The starting design is a nanobody against a bacterial ABM domain-containing protein.

Target: MFARVITVHAQPGKIDEAATVYRDSIIPAAKNQKGFKDAMLLTDPVTGKGISVTLWETEADQKASEASGYVSQQLAKIVPLLAGPPVRESFVVSAKG

Starting design: DVQLQASGGGSVQAGGSLRLSCVASQNIKIFLWGGWYRQVPGSQRERVALIAADKASYAGSVEGRFTISRDNAKNSIYLQMNNLKPEDSAVYYCRAQYSGDYWGQGTQVTVSS

The predicted pose of the binder on its target:
Amino acid sequence: MFARVITVHAQPGKIDEAATVYRDSIIPAAKNQKGFKDAMLLTDPVTGKGISVTLWETEADQKASEASGYVSQQLAKIVPLLAGPPVRESFVVSAKG
Amino acid sequence: DVQLQASGGGSVQAGGSLRLSCVASQNIKIFLWGGWYRQVPGSQRERVALIAADKASYAGSVEGRFTISRDNAKNSIYLQMNNLKPEDSAVYYCRAQYSGDYWGQGTQVTVSS
């Protein structure tokens, strides 16, 4: 199982709107992707920092979601709310409870 | 790996227009986002514009005057700069993220009064 972690910083006062977009638009779209397992968004409302964690069955499924342009299309939904660029990282899920 | 080639800089009078181009060595469809940054001597690079798919954001100082766009068929990201001001003079860098964080070489923009 593999994780894609995307860290963002929202413009002042925009983190709640970004979280709403994540819940109502980004998560539903993710559920249609091959190999999608789970998603969560962590937010710090004081700093406007957000961390999206999405879980994928295989590395190939995760990479296919990027190569198709799907990830860029989801980022587009929140780009107007961001203060700076998204930062993408990938991980192997070594343990999960 | 990914290489970015920036071009289109030059000298122009205030009120003029320039279009910067950033050509990628790979299909830009795979990019999570692309952007343009600028730097004046003695300062840090500052974000000018960012694009993911068809949505863009801008620094306040350029909003309404600059437009970022992408053309997947040409593997290119563009910055159309209209109504240029002397304070827009800087070295402009394109930037993109895919598996890593990639920068193009700078292209100089000089706006004279």

Numbering is sequential along each chain, not by antibody convention. Structures are modelled, and every effect on binding is a computed estimate rather than a measurement.

The binder's CDR1 spans the target's helical surface and neighbouring loop, from S68 to P86. CDR2 lies along target helix residues S72 to V79, and CDR3 reaches the target's strand at R88. Each mutant is built on and compared with the current lead, initially this design.

## Mutant 1

CDR1's L32 rests against target V71, L75 and R88, and CDR3's S99 grazes R88. What follows from L to P at position 32 with S to D at position 99?

Prediction: The pair is predicted to be strongly beneficial and becomes the current lead. Both positions keep their contacts, while binder K29 reaches target G69, and binder R70 and Y98 gain hydrogen bonds to target S72 and E66, respectively. Proline may stiffen CDR1 and aspartate may complement R88's charge, but neither swap is isolated.

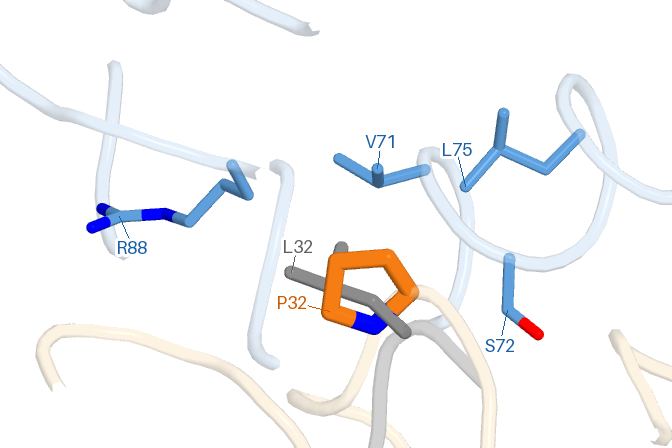
L to P at position 32, with the old side chain gray, the new one orange, and target V71, S72, L75 and R88 blue. In every panel, a dashed line is a polar contact in that particular model; the text follows the consensus of the predictions, so the two can differ.

## Mutant 2

CDR2's A56 only brushes target V79. What does A to G at position 56 do?

Prediction: It is predicted to be beneficial and is carried into the current lead. G56 has no stable target contact, but binder K55 now meets target P80, perhaps because glycine lets the loop settle differently.

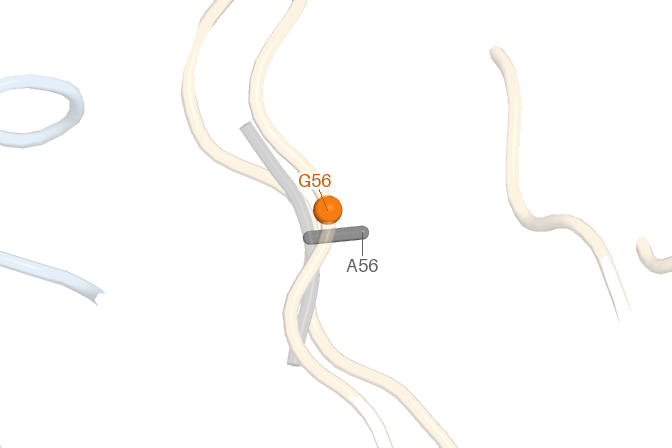
A to G at position 56, with no target residue near enough to show.

## Mutant 3

CDR1's I30 leans on target A67, and CDR2's S57 skims V79. How do I to S at position 30 and S to N at position 57 fare?

Prediction: The expected effect is neutral, so the current lead stays. N57 hydrogen-bonds to the backbone of target V79 and L82, but S30 makes only slight contact, and binder P32 and L50 lose target L75 and V79. Gains and losses may cancel.

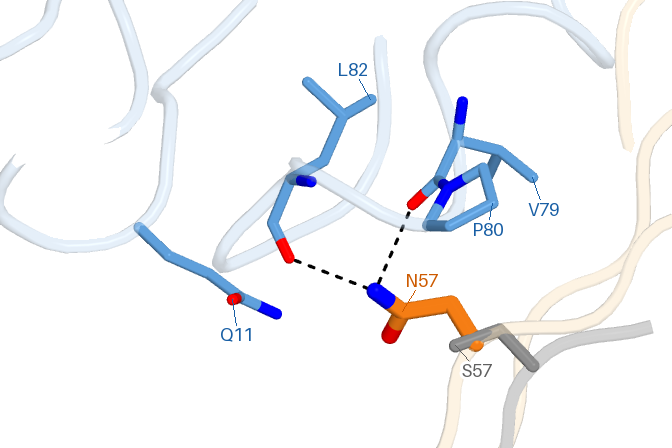
S to N at position 57, with target V79, P80 and L82.

## Mutant 4

CDR3's Y98 lies against target E66 and R88, hydrogen-bonding to both. What if Y to A at position 98 accompanies S to N at position 57, beside target V79?

Prediction: This mutant is predicted to be strongly deleterious. N57 makes its bonds again, but A98 keeps only a backbone bond to R88, and CDR1 loses contacts. Removing tyrosine's ring and hydroxyl is the likelier cause.

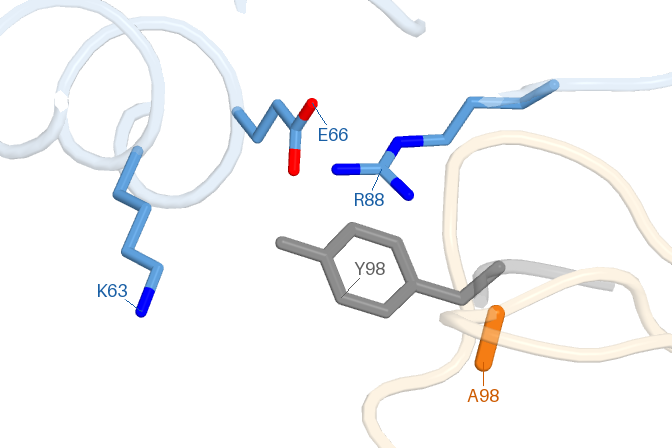
Y to A at position 98, with target K63, E66 and R88.

## Mutant 5

CDR1's K29 lies along target S68 and G69. What comes of K to S at position 29, again with S to N at position 57?

Prediction: Together they are predicted to be neutral and are not kept. S29 bonds to target A67's backbone as binder N27 loses that bond, and N57 bonds as before. The exchange suggests lysine is not essential here.

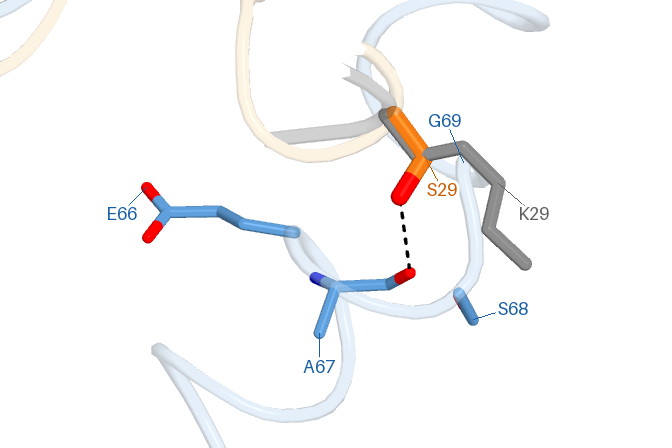
K to S at position 29, with target A67, S68 and G69.

## Mutant 6

CDR2's A52 sits against target L75 and A76. What is the effect of A to I at position 52?

Prediction: A strongly deleterious effect is predicted. I52 additionally reaches target S72, V79 and P86, but binder P32 loses V71 and L75. The bulkier side chain probably props the binder away from the helix.

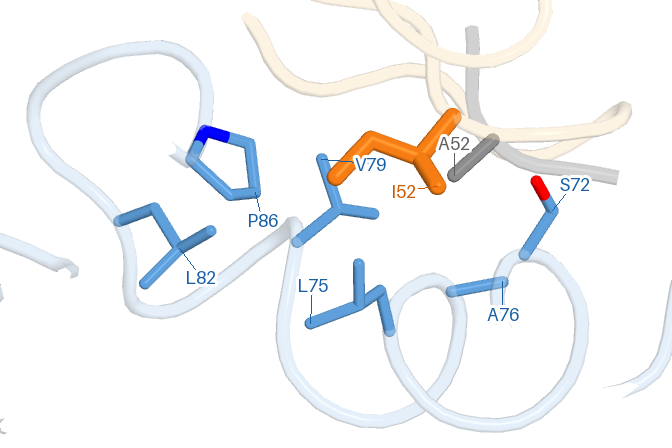
A to I at position 52, with target S72, L75, A76, V79 and P86.

## Mutant 7

CDR3's Q97 contacts target V87 and R88 and bonds to R88's backbone. How does Q to D at position 97 fare with S to N at position 57?

Prediction: The combination is predicted to be deleterious. N57 bonds as before and D97 forms a salt bridge with R88, but glutamine's backbone bond and V87 contact disappear. Charge pairing apparently cannot replace the longer side chain's fit.

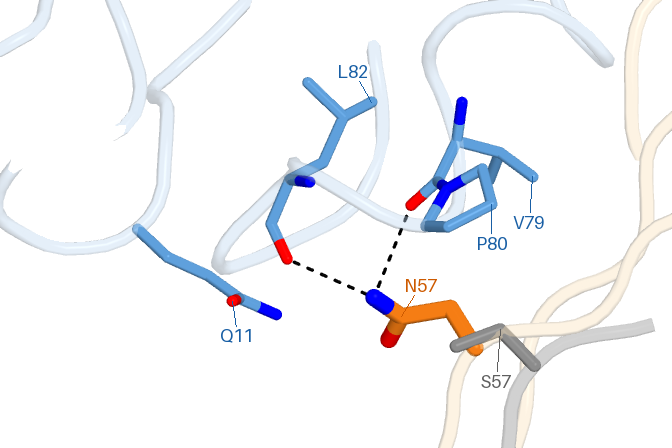
S to N at position 57, near target V79, P80 and L82.

## Mutant 8

CDR1's W33 covers target P85 and P86 and bonds to P86's backbone, while CDR2's A53 touches S72 and Q73. What about W to D at position 33 with A to P at position 53?

Prediction: These swaps are predicted to be strongly deleterious, and no reliable binding arrangement emerges. Aspartate plausibly suits the nonpolar prolines poorly, and P53 could distort CDR2.

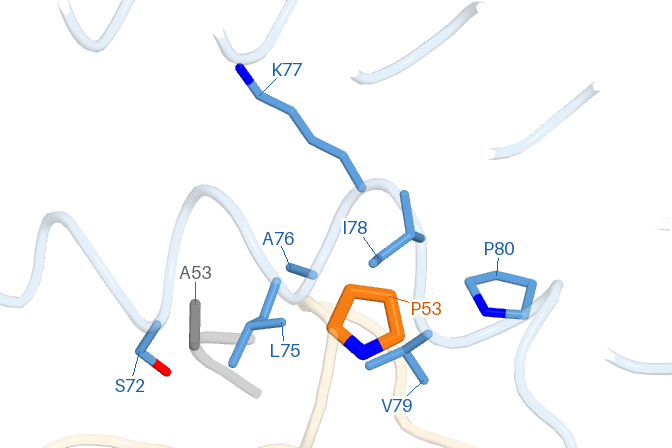
A to P at position 53, overlaid on the current lead's pose, with target S72, L75 and A76.

## Mutant 9

CDR1's N27 hydrogen-bonds to target A67's backbone. What happens with N to M at position 27 and A to S at position 53, beside target S72 and Q73?

Prediction: The modelled effect is strongly deleterious. M27 makes no lasting contact, S53 holds S72 but not Q73, and binder K29 loses S68 and G69. Methionine cannot replace asparagine's bond, which may loosen CDR1, though either swap could be responsible.

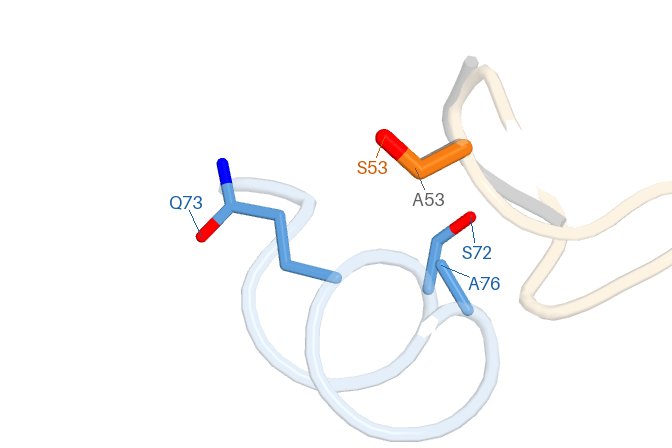
A to S at position 53, with target S72, Q73 and A76.

## Mutant 10

W33 covers the target's proline pair, and Y98 bridges target E66 and R88. What do W to L at position 33 and Y to W at position 98 bring?

Prediction: They are predicted to be strongly deleterious. L33 touches both prolines but loses the backbone bond. W98 spreads to target I6, V71 and L75 while binder P32 loses L75 and R88, suggesting crowding. Binder D99 also approaches the like-charged target E66.

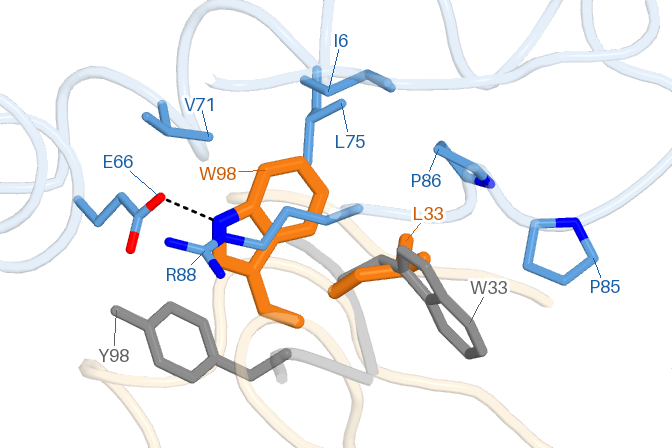
W to L at position 33 and Y to W at position 98, with target I6, E66, V71, L75, P85, P86 and R88.

## Mutant 11

I30 contacts target A67, and Y98 holds target E66 and R88. How do I to V at position 30 and Y to P at position 98 compare?

Prediction: The computed result is strongly deleterious. V30 retains A67, whereas P98 loses both hydrogen bonds and scarcely reaches R88, making proline the likelier cause.

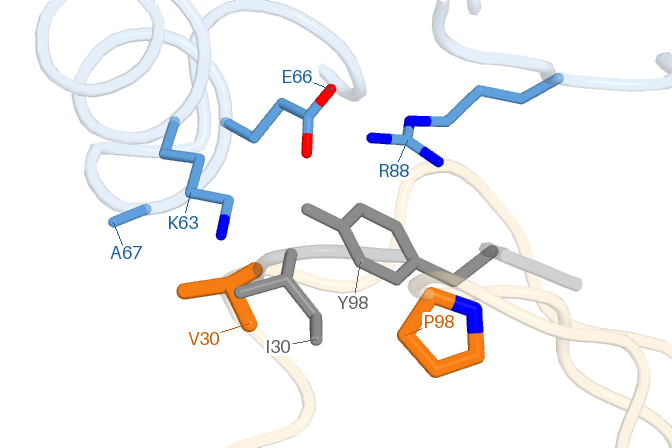
I to V at position 30 and Y to P at position 98, with target E66, A67 and R88.

## Mutant 12

W33 rests on target P85 and P86, and S57 skims V79. What follows from W to K at position 33 with S to V at position 57?

Prediction: The mutant is predicted to be strongly deleterious and cannot be placed with confidence. Flexible, charged lysine probably substitutes poorly for a flat ring, although valine's share is unknown.

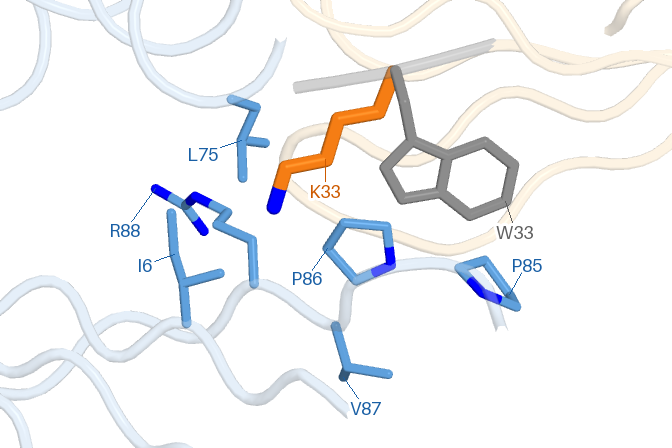
W to K at position 33, overlaid on the current lead's pose, with target P85, P86 and R88.

## Mutant 13

A53 meets target S72 and Q73, and Y98 meets E66 and R88. What if A to S at position 53 joins Y to P at position 98?

Prediction: This pairing is predicted to be strongly deleterious, leaving the binder's placement uncertain. Losing tyrosine is a plausible cause, but both swaps have appeared in other unfavorable pairs.

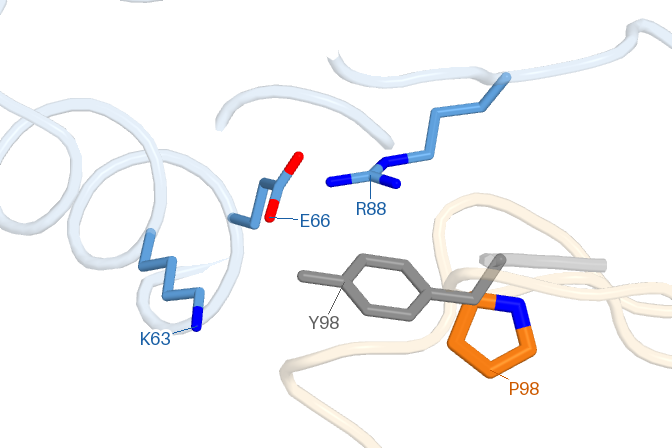
Y to P at position 98, overlaid on the current lead's pose, with target K63, E66 and R88.

## Mutant 14

P32 nestles against target V71, L75 and R88, and A53 against S72 and Q73. How do P to A at position 32 and A to V at position 53 fare?

Prediction: Their predicted effect is strongly deleterious. V53 adds target A76, but A32 makes only a backbone bond to S72, and binder N27 and K29 lose contacts. Alanine may underfill its site, or valine may crowd the helix.

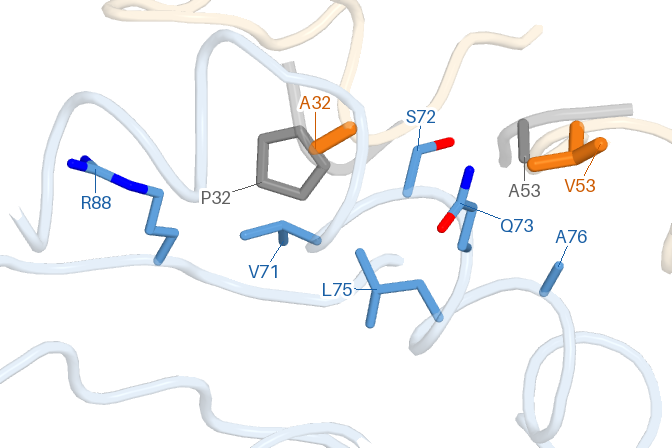
P to A at position 32 and A to V at position 53, with target V71, S72, Q73, L75, A76 and R88.

## Mutant 15

Y98 bonds to target E66 and R88. What does Y to A at position 98 do alone?

Prediction: By itself it is predicted to be strongly deleterious, and the model finds no dependable complex. This isolates tyrosine's importance, probably as CDR3's anchor.

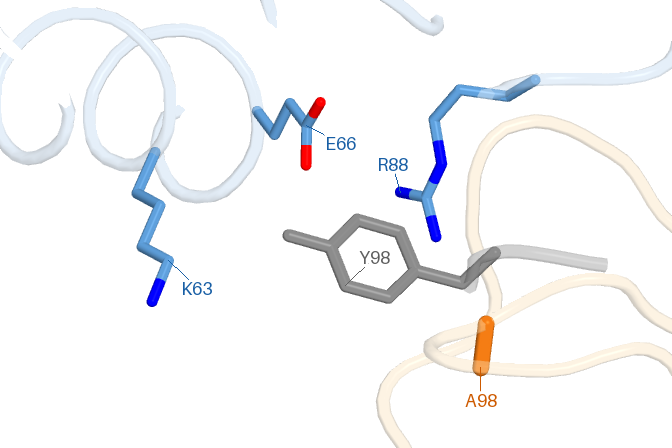
Y to A at position 98, beside target K63, E66 and R88.

## Mutant 16

K29 touches target S68 and G69, and Y98 touches E66 and R88. What results from K to S at position 29 with Y to A at position 98?

Prediction: The two are predicted to be strongly deleterious. S29 again bonds to target A67's backbone, but A98 only grazes R88. The missing tyrosine is probably explanation enough.

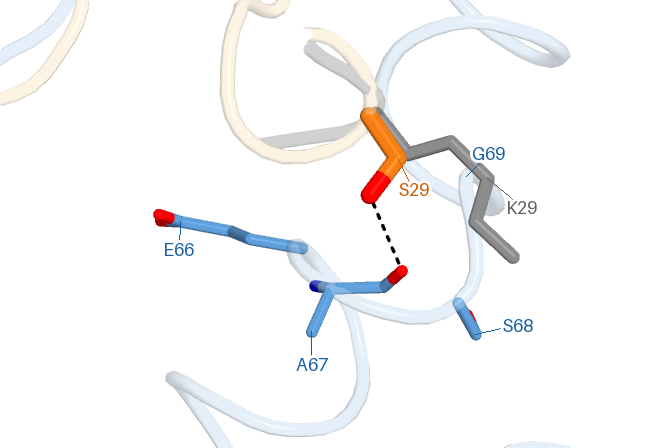
K to S at position 29, beside target E66, A67, S68 and G69.

## Mutant 17

CDR2's L50 contacts target V79 and P85, and D99 brushes R88. What about L to I at position 50 with D to F at position 99?

Prediction: A strongly deleterious outcome is predicted, with no trustworthy pose to explain it. Isoleucine's branching could fit poorly, or phenylalanine could be ill-suited to the charged surroundings.

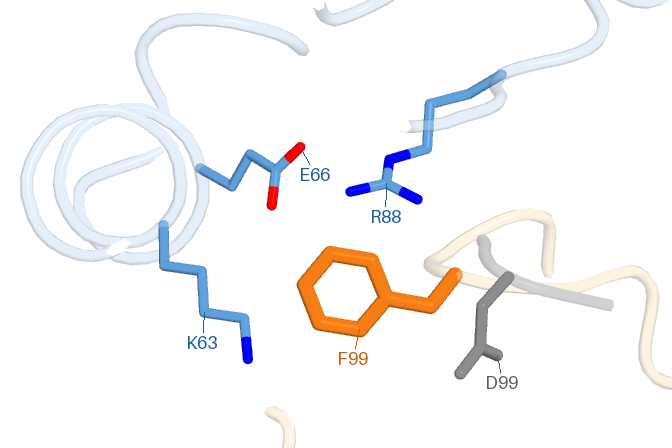
D to F at position 99, overlaid on the current lead's pose, with target K63, E66 and R88.

## What the target wants

The best design is mutant 2, combining L to P at position 32, A to G at position 56 and S to D at position 99. It is predicted to bind far better than the start, with a confidently modelled interface.

Final design: DVQLQASGGGSVQAGGSLRLSCVASQNIKIFPWGGWYRQVPGSQRERVALIAADKGSYAGSVEGRFTISRDNAKNSIYLQMNNLKPEDSAVYYCRAQYDGDYWGQGTQVTVSS

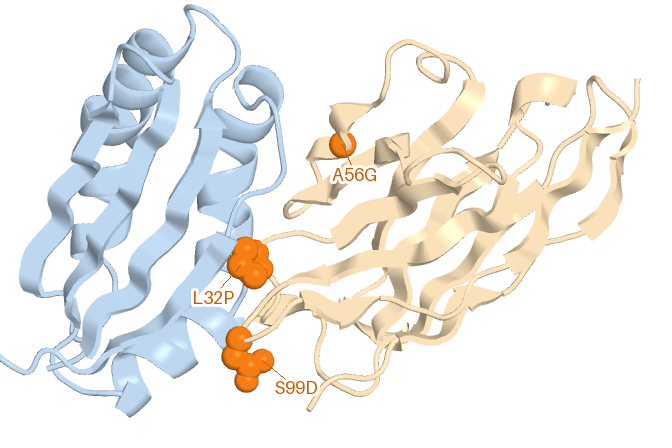
The final complex, with the target pale blue, the binder pale orange and changed side chains as orange spheres.

The predictions favor tyrosine at binder position 98 to bridge target E66 and R88, and glutamine at 97 to bond to the strand's backbone. They favor tryptophan at 33 over the target's prolines, though it is only ever replaced alongside another swap. Against the target's helix, they favor compact nonpolar residues: proline at 32 and alanine at 52, probably also at 53. Glycine suits position 56, and L50 and D99 are best retained, on less direct evidence. Positions 29, 30 and 57 appear to tolerate small polar residues.

The predictions argue against bulk at 52, charge at 33 and replacing Y98. Extra contacts at one position are no gain if they unseat CDR1.